Changing a nanobody against a Dinoroseobacter divalent-cation tolerance protein

The target, a putative divalent-cation tolerance protein from Dinoroseobacter: MTEALAPETPLHLSVTCPDVETAKLLGRRALSARLVACANVLPGVSSLYWWQGTLCEDAEVLLSFKTLERHRTALAALIAQGHPYELPAITWIPVAMSDDLVAWITAETEG

The starting nanobody, numbered sequentially like the target: DVQLQASGGGSVQAGGSLRLSCVASQNIAIIKSLGWYRQVPGSQRERVALILFDEITYAGSVEGRFTISRDNAKNSIYLQMNNLKPEDSAVYYCRAARFHNYWGQGTQVTVSS

The predicted pose of the binder on its target:
Amino acid sequence: MTEALAPETPLHLSVTCPDVETAKLLGRRALSARLVACANVLPGVSSLYWWQGTLCEDAEVLLSFKTLERHRTALAALIAQGHPYELPAITWIPVAMSDDLVAWITAETEG
Amino acid sequence: DVQLQASGGGSVQAGGSLRLSCVASQNIAIIKSLGWYRQVPGSQRERVALILFDEITYAGSVEGRFTISRDNAKNSIYLQMNNLKPEDSAVYYCRAARFHNYWGQGTQVTVSS
Repeated sequence: MTEALAPETPLHLSVTCPDVETAKLLGRRALSARLVACANVLPGVSSLYWWQGTLCEDAEVLLSFKTLERHRTALAALIAQGHPYELPAITWIPVAMSDDLVAWITAETEG
Repeated sequence: DVQLQASGGGSVQAGGSLRLSCVASQNIAIIKSLGWYRQVPGSQRERVALILFDEITYAGSVEGRFTISRDNAKNSIYLQMNNLKPEDSAVYYCRAARFHNYWGQGTQVTVSS
């Protein structure tokens, strides 16, 4: 059985975007909503994937956030709603962080 | 799968105008990100103009001179390029983002001084 994450659990949440402009727009929206403490935009991602039986290759941009589990559902919804893809690959993982970093993330996402 | 066919490139003197067209194989009304990009040999493809949902942005070098538009009834997007400069010479590509990026074949724009 998969254990539910405690609300204060630090997360990395990420999504691939079609371009830097989309990634930055979504990053700014998430920051303005106080759902994340920072957004990292990494261009130059080569994406290889199967789509409808075809092996595809595309240049994409990785957008990654630092946040807490209590914000995950709202963050994922905000990203999906503003993402131009019909099925954006939004994923998250729990991460260990220093106490000072968690405190910063908590403070930046309180309001 | 979105197929895009770009046209309207050509040669023009500095100060002139061109209008690029891009016809899509599918209904573009459901596509939330449409754009024009350009590339000179040896450089990376760069954004010229982007429609993302209801927002339009331009590269600083073309703002005020270029206008992107869409006509959903004709499944087309356009780039009106006014006051062209030699540095605008490039291959221009249209792009749609739906499940991933879909690129048109390029159309060459050449601006002579």

All structures and changes in binding described here are computed predictions, not laboratory measurements.

The first round puts lysine in place of the binder's Leu50, in CDR2, and leucine in place of Asn101, in CDR3. Leu50 packs against the target's Glu21, while Asn101 touches and hydrogen-bonds to the target's Pro18 backbone and Asp58. Predicted affinity falls sharply, and the starting design remains the running best. No reliable bound structure emerges. Leucine cannot make asparagine's side-chain hydrogen bonds, but either change could be responsible.

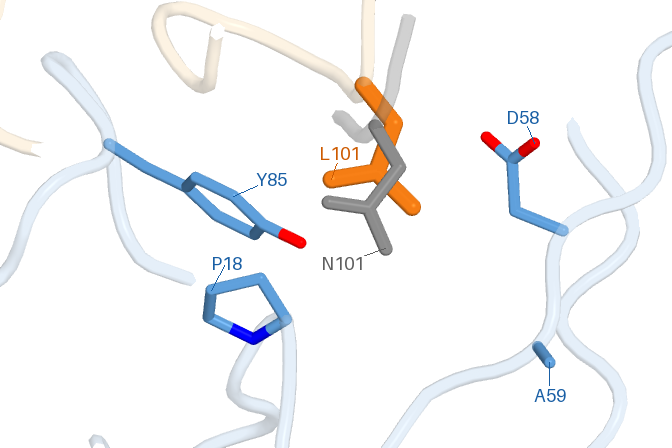
Leucine in place of Asn101 near target Pro18, Asp58, Ala59 and Tyr85, with the old side chain gray, the new one orange and target residues blue. These views use one predicted model apiece and draw its polar contacts as dashes; the description keeps to bonds found in a majority of the models.

The second round tries asparagine in place of Arg95, a CDR3 residue that forms a salt bridge with the target's Asp19. The result is a large predicted loss, and the change is dropped. The binder can no longer be placed with confidence, probably because a short, neutral side chain cannot pair with the aspartate as arginine does.

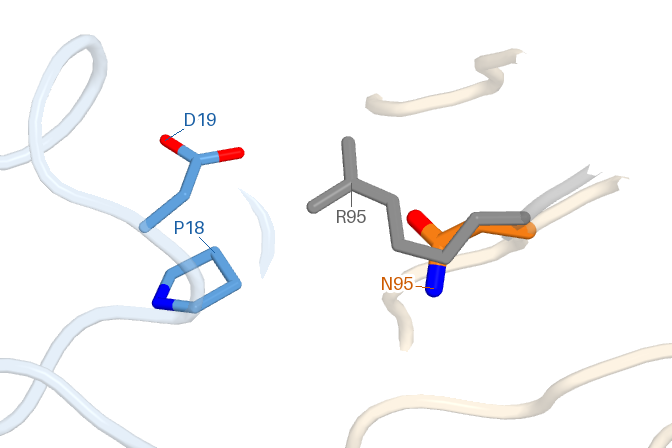
Asparagine in place of Arg95, with target Pro18 and Asp19.

Next come threonine in place of Ser33 and aspartate in place of Asn101. Ser33, in CDR1, rests on the target's Pro84, and Asn101 bonds to its Pro18 and Asp58. The pair is expected to reduce affinity greatly and is not kept. Again the modelled complex is uncertain. A negative charge beside target Asp58 could be repelled, though the threonine may also contribute.

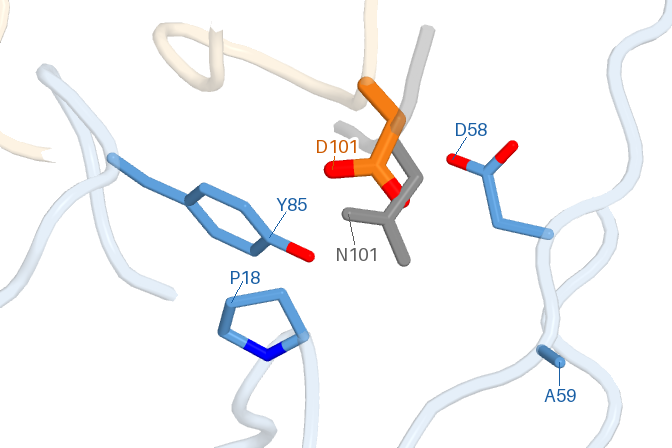
Aspartate in place of Asn101, with target Pro18, Asp58, Ala59 and Tyr85.

Round four puts glutamine in place of Asn101, whose side chain lies between the target's Pro18 and Asp58. Predicted affinity rises, and this design becomes the running best. Gln101 still packs on both residues and keeps a backbone hydrogen bond to Asp58, but it trades asparagine's other hydrogen bonds for one to the backbone of target Ala59. The binder's Arg95 now bonds to the Pro18 backbone. One extra carbon seems to let the same neutral amide reach a better partner.

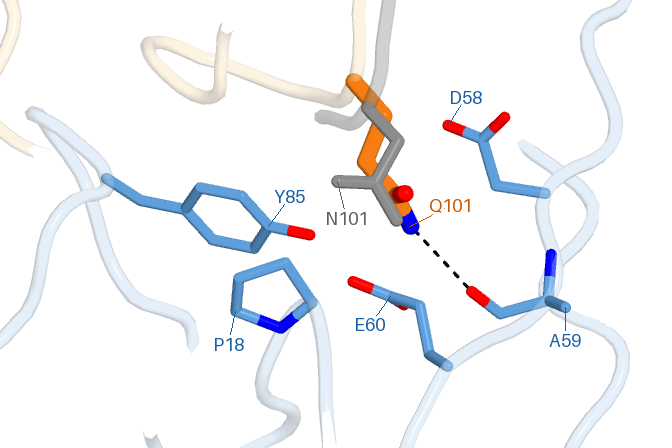
Glutamine in place of Asn101, with target Pro18, Asp58, Ala59, Glu60 and Tyr85.

Round five combines lysine in place of Arg95 with leucine in place of Phe99, both in CDR3. Arg95 engages the target's Pro18 backbone and Asp19, and Phe99 packs on its Trp51 and Glu86. Predicted affinity is lower, so neither change stays. Leu99 keeps the same partners and Lys95 still bonds to Pro18, but the salt bridge disappears, as does the backbone bond from binder Gln101 to target Asp58. The missing salt bridge is a likely cause, although this round cannot separate the changes.

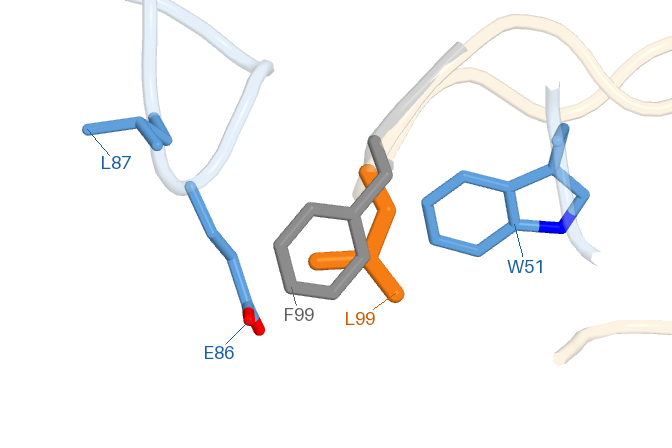
Leucine in place of Phe99, with target Trp51, Glu86 and Leu87.

The sixth round tests glycine in place of Arg95, the binder's link to target Pro18 and Asp19. Predicted affinity drops steeply, leaving the running best as it is. No dependable binding arrangement is found. Taken with asparagine and lysine, this suggests that the site needs arginine's long reach and broad, charged tip, which can engage a carbonyl and a carboxylate together.

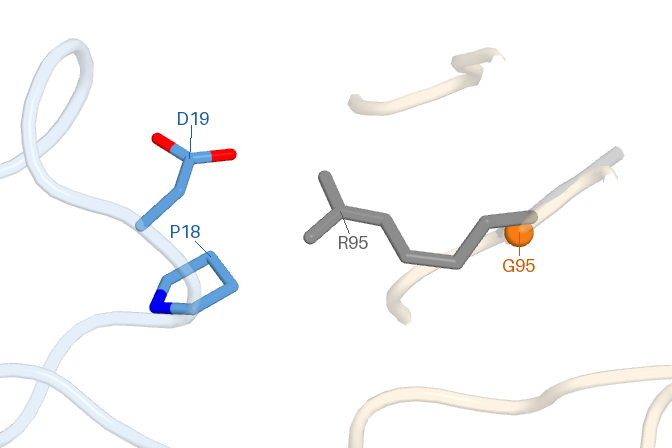
Glycine in place of Arg95, with target Pro18 and Asp19.

In round seven, valine goes in place of Ala97, a CDR3 residue packed against the target's Pro18 and Tyr85. This is expected to enhance affinity, and it joins Gln101 in the running best. Val97 keeps both contacts and also reaches target Pro84. Its branched, nonpolar side chain probably fills the space among these rings more fully, outweighing the loss of Gln101's backbone bond to target Asp58.

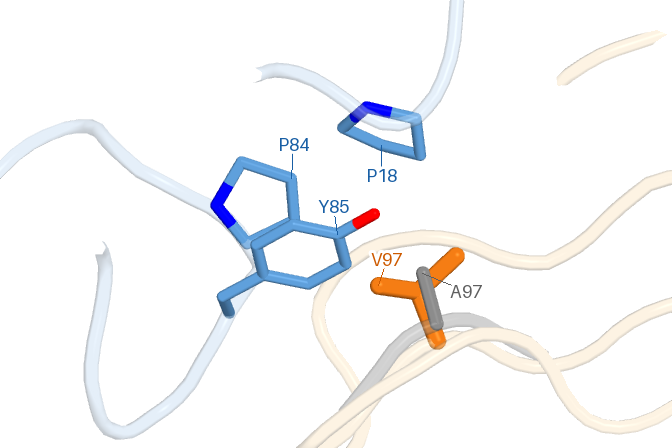
Valine in place of Ala97, with target Pro18, Pro84 and Tyr85.

Round eight puts glycine in place of Tyr102, a CDR3 residue that only grazes the target's Trp51. The change brings a predicted loss and is discarded. Gly102 makes no lasting contact with the target, but so little contact is lost that it hardly explains the result. The tyrosine may support the loop's shape, which a flexible glycine would loosen.

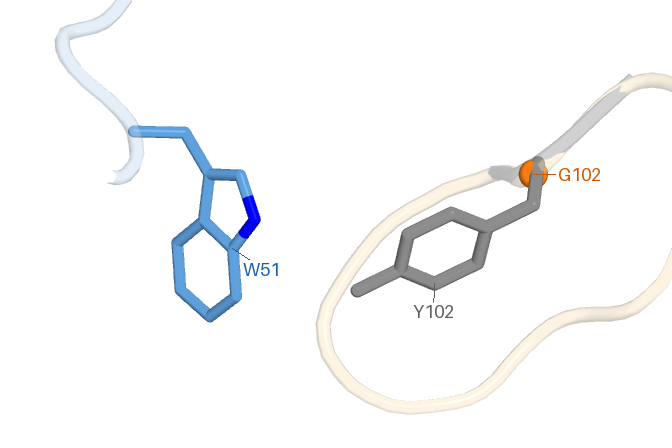
Glycine in place of Tyr102, with target Trp51.

The ninth round tries leucine in place of Phe99 by itself, where the ring lies against the target's Trp51 and Glu86. Predicted affinity is about the same, and Phe99 stays. Leucine packs on the same residues, so an aromatic ring appears optional. This also points to Lys95 as the likelier source of the predicted loss in round five.

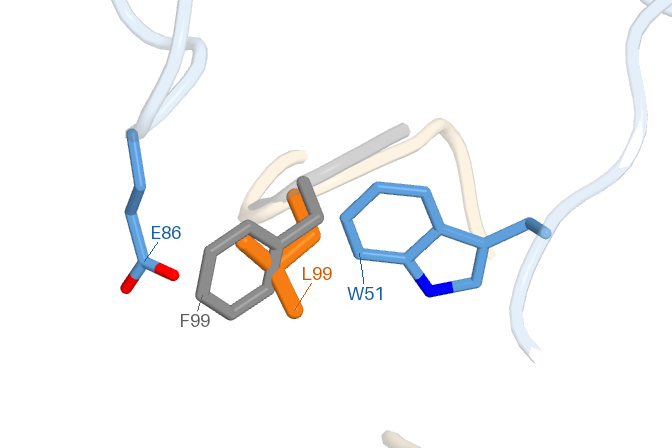
Leucine in place of Phe99, with target Trp51 and Glu86.

Round ten tests lysine in place of Arg98, in CDR3, which holds the target's Glu86 through a salt bridge and a hydrogen bond between their backbones. Predicted affinity hardly moves, and the running best keeps arginine. Lys98 preserves the backbone bond and packs on Glu86 without forming the salt bridge. That ion pair therefore seems less important than the one made by Arg95.

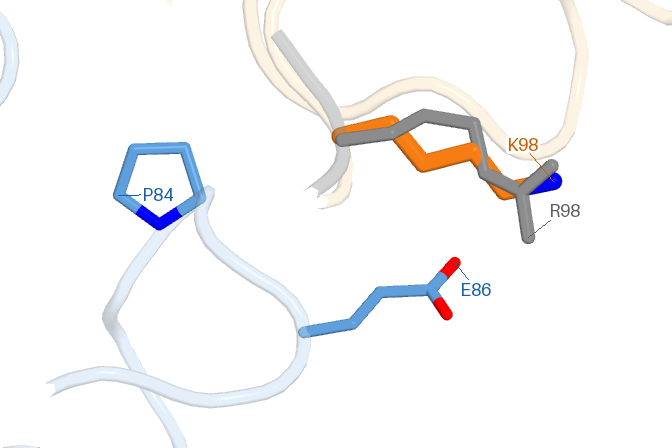
Lysine in place of Arg98, with target Pro84 and Glu86.

The eleventh round returns asparagine in place of Gln101, which now packs on the target's Pro18 and bonds to its Ala59 backbone. The reversal is expected to reduce affinity, so glutamine remains. Asn101 packs on and hydrogen-bonds to target Asp58 but loses both Pro18 and Ala59. As in round four, the longer amide appears to fit better.

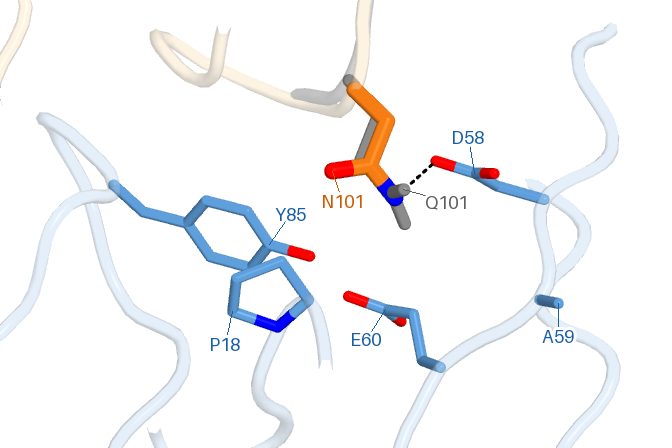
Asparagine in place of Gln101, with target Pro18, Asp58, Ala59, Glu60 and Tyr85.

Round twelve pairs asparagine in place of Thr57 with proline in place of Gln101. Thr57, in CDR2, just brushes the target's Glu21, while Gln101 engages its Pro18 and Ala59. Predicted affinity falls, and both changes are set aside. Asn57 makes equally light contact. Pro101 packs on target Asp58 and Tyr85 but cannot donate a hydrogen bond to Ala59, and the binder's Asp1 loses its bond to target Trp51. Proline is the likelier cause, though it is not tested alone.

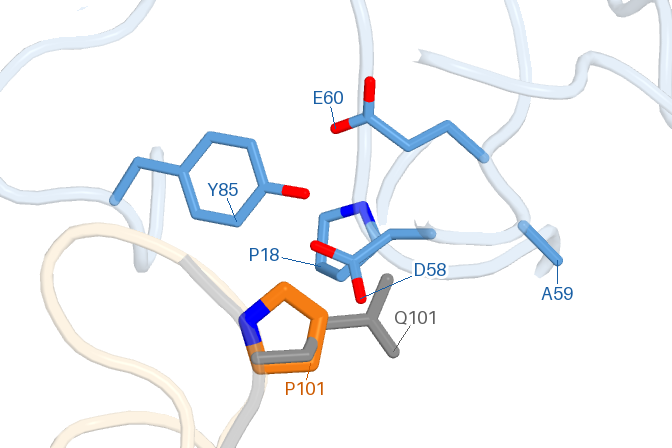
Proline in place of Gln101, with target Pro18, Asp58, Ala59, Glu60 and Tyr85.

Round thirteen puts leucine in place of Val97, which sits among the target's Pro18, Pro84 and Tyr85. Predicted affinity is much lower, and valine is retained. Leu97 touches the same residues, and binder Lys32 gains a bond to the target's His83 backbone. However, binder Ser33 leaves Pro84, Leu50 leaves target Glu21, and Arg95 loses its bond to Pro18. The pocket seems to have room for more than alanine, while leucine may be large enough to push neighbouring contacts apart.

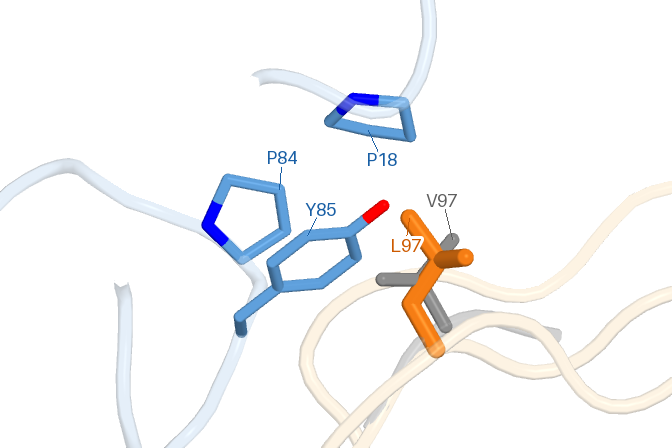
Leucine in place of Val97, with target Pro18, Pro84 and Tyr85.

The fourteenth round tries glutamate in place of Leu50, which packs on Glu21 in a target helix. A predicted loss follows, and Leu50 stays. Glu50 lies close to the target's Asp19, where like charges probably repel. Binder Gln101 gains a bond to the target's Pro18 backbone, but Ser33 comes away from target Pro84, and Leu52 from target Thr22 and Leu25.

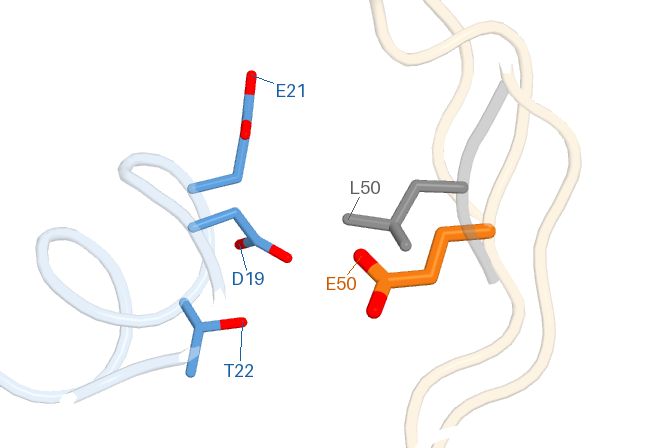
Glutamate in place of Leu50, with target Asp19, Glu21 and Thr22.

Round fifteen tests tyrosine in place of Phe99, the binder residue resting on target Trp51 and Glu86. Predicted affinity is essentially unchanged, so the running best stands. Tyr99 packs on the same residues, and its hydroxyl finds no new partner. As with leucine, similar packing seems to give a similar result.

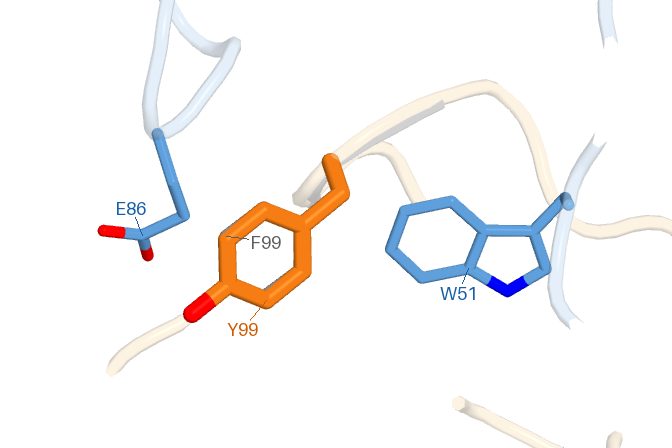
Tyrosine in place of Phe99, with target Trp51 and Glu86.

Round sixteen brings isoleucine in place of Leu52 and tryptophan in place of Phe99. Leu52, in CDR2, touches the target's Thr22, Leu25 and Pro84, and Phe99 touches its Trp51 and Glu86. Predicted affinity is higher, and both changes enter the running best. Ile52 packs on target Glu21 and Thr22, while Trp99 keeps the old partners and extends to target Leu87. Binder Leu50 also picks up target Asp19, and Phe53 packs on Pro84. The larger ring may cover more surface and isoleucine may help CDR2 settle, but neither can be credited alone.

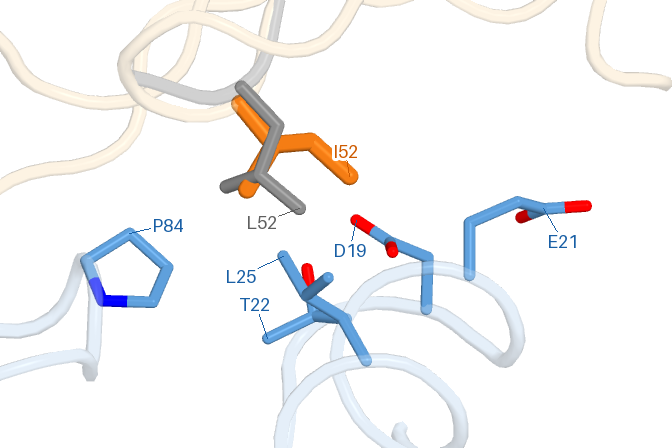
Isoleucine in place of Leu52, with target Asp19, Glu21, Thr22, Leu25 and Pro84.

The seventeenth round puts leucine in place of both Lys32 and Arg98. Lys32, in CDR1, packs on the target's Pro84, while Arg98 has packing, a backbone bond and a salt bridge with its Glu86. The outcome is a large predicted loss, and the pair is dropped. Both leucines keep their partners, and the backbone bond survives, but the salt bridge goes. Binder Leu50 also leaves target Asp19, and Phe53 leaves Gly82 and His83. Since Lys98 manages without that salt bridge, its loss is probably not the whole explanation. Removing two positive charges facing an acidic surface may matter more.

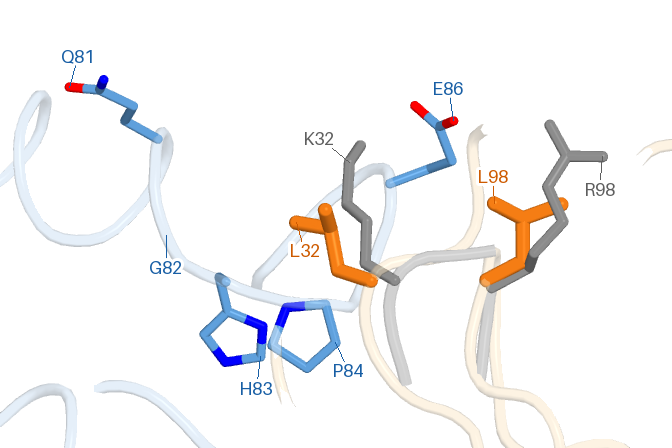
Leucine in place of Arg98 and Lys32, with target Gln81, Gly82, His83, Pro84 and Glu86.

Round eighteen combines asparagine in place of Lys32, which touches target Pro84, with tyrosine in place of Leu50, which touches target Asp19 and Glu21. The pair is expected to reduce affinity substantially and is not adopted. Asn32 adds a hydrogen bond to the Pro84 backbone, and binder Tyr37 gains one to Asp19. Yet Tyr50 keeps only Glu21, binder Ile52 moves from target Glu21 and Thr22 onto Pro84, and Phe53 loses Pro84. The bulky tyrosine may displace CDR2, although losing lysine's charge could also contribute.

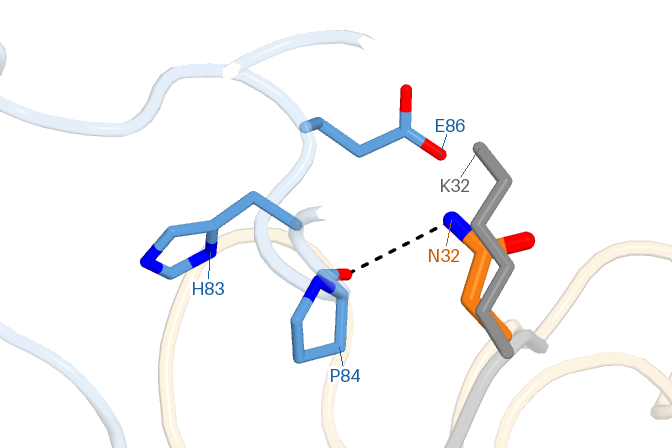
Asparagine in place of Lys32, with target His83, Pro84 and Glu86.

The best design overall comes from round sixteen and carries Ile52, Val97, Trp99 and Gln101. Its predicted affinity is far higher than that of the starting nanobody, and its interface is modelled with confidence.

Its sequence is: DVQLQASGGGSVQAGGSLRLSCVASQNIAIIKSLGWYRQVPGSQRERVALIIFDEITYAGSVEGRFTISRDNAKNSIYLQMNNLKPEDSAVYYCRAVRWHQYWGQGTQVTVSS

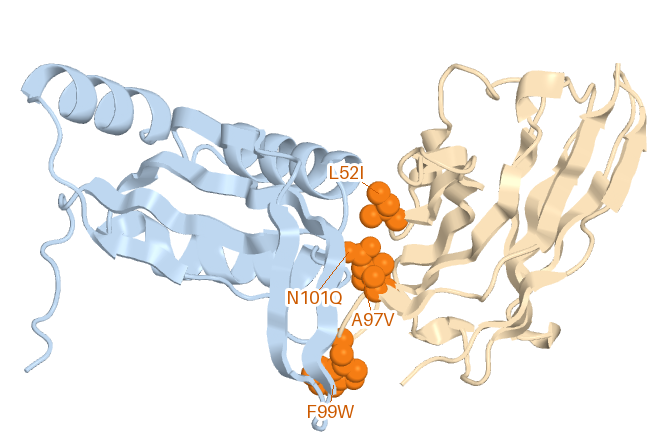
The whole final complex, with the target pale blue, the binder pale orange and side chains that differ from the start as orange spheres.

The predictions favor a binder whose CDR3 fits closely around the target's Pro18. They call for arginine at binder position 95 to engage the Pro18 backbone and Asp19, valine at 97 to fill the space among target Pro18, Pro84 and Tyr85, and glutamine at 101 to reach the target's Ala59 backbone. Binder position 98 bonds to target Glu86 through its backbone and accepts arginine or lysine. Position 99 accepts several largely nonpolar side chains against target Trp51, with tryptophan also reaching Leu87. The binder's His100, never varied, packs on and hydrogen-bonds to target Tyr49 and Trp51.

Outside CDR3, the favored design has medium-sized aliphatic residues at binder positions 50 and 52 against the target's Asp19, Glu21 and Thr22, and framework Arg47 forms a salt bridge with Glu21. The binder's Lys32, Ser33 and Phe53 gather around target Pro84. The predictions argue against replacing Arg95, enlarging position 97 to leucine, or putting glutamate at 50 or glycine at 102. Less certainly, because these changes come in pairs, they discourage lysine or tyrosine at 50, leucine, aspartate or proline at 101, and removing the positive charges at 32 and 98.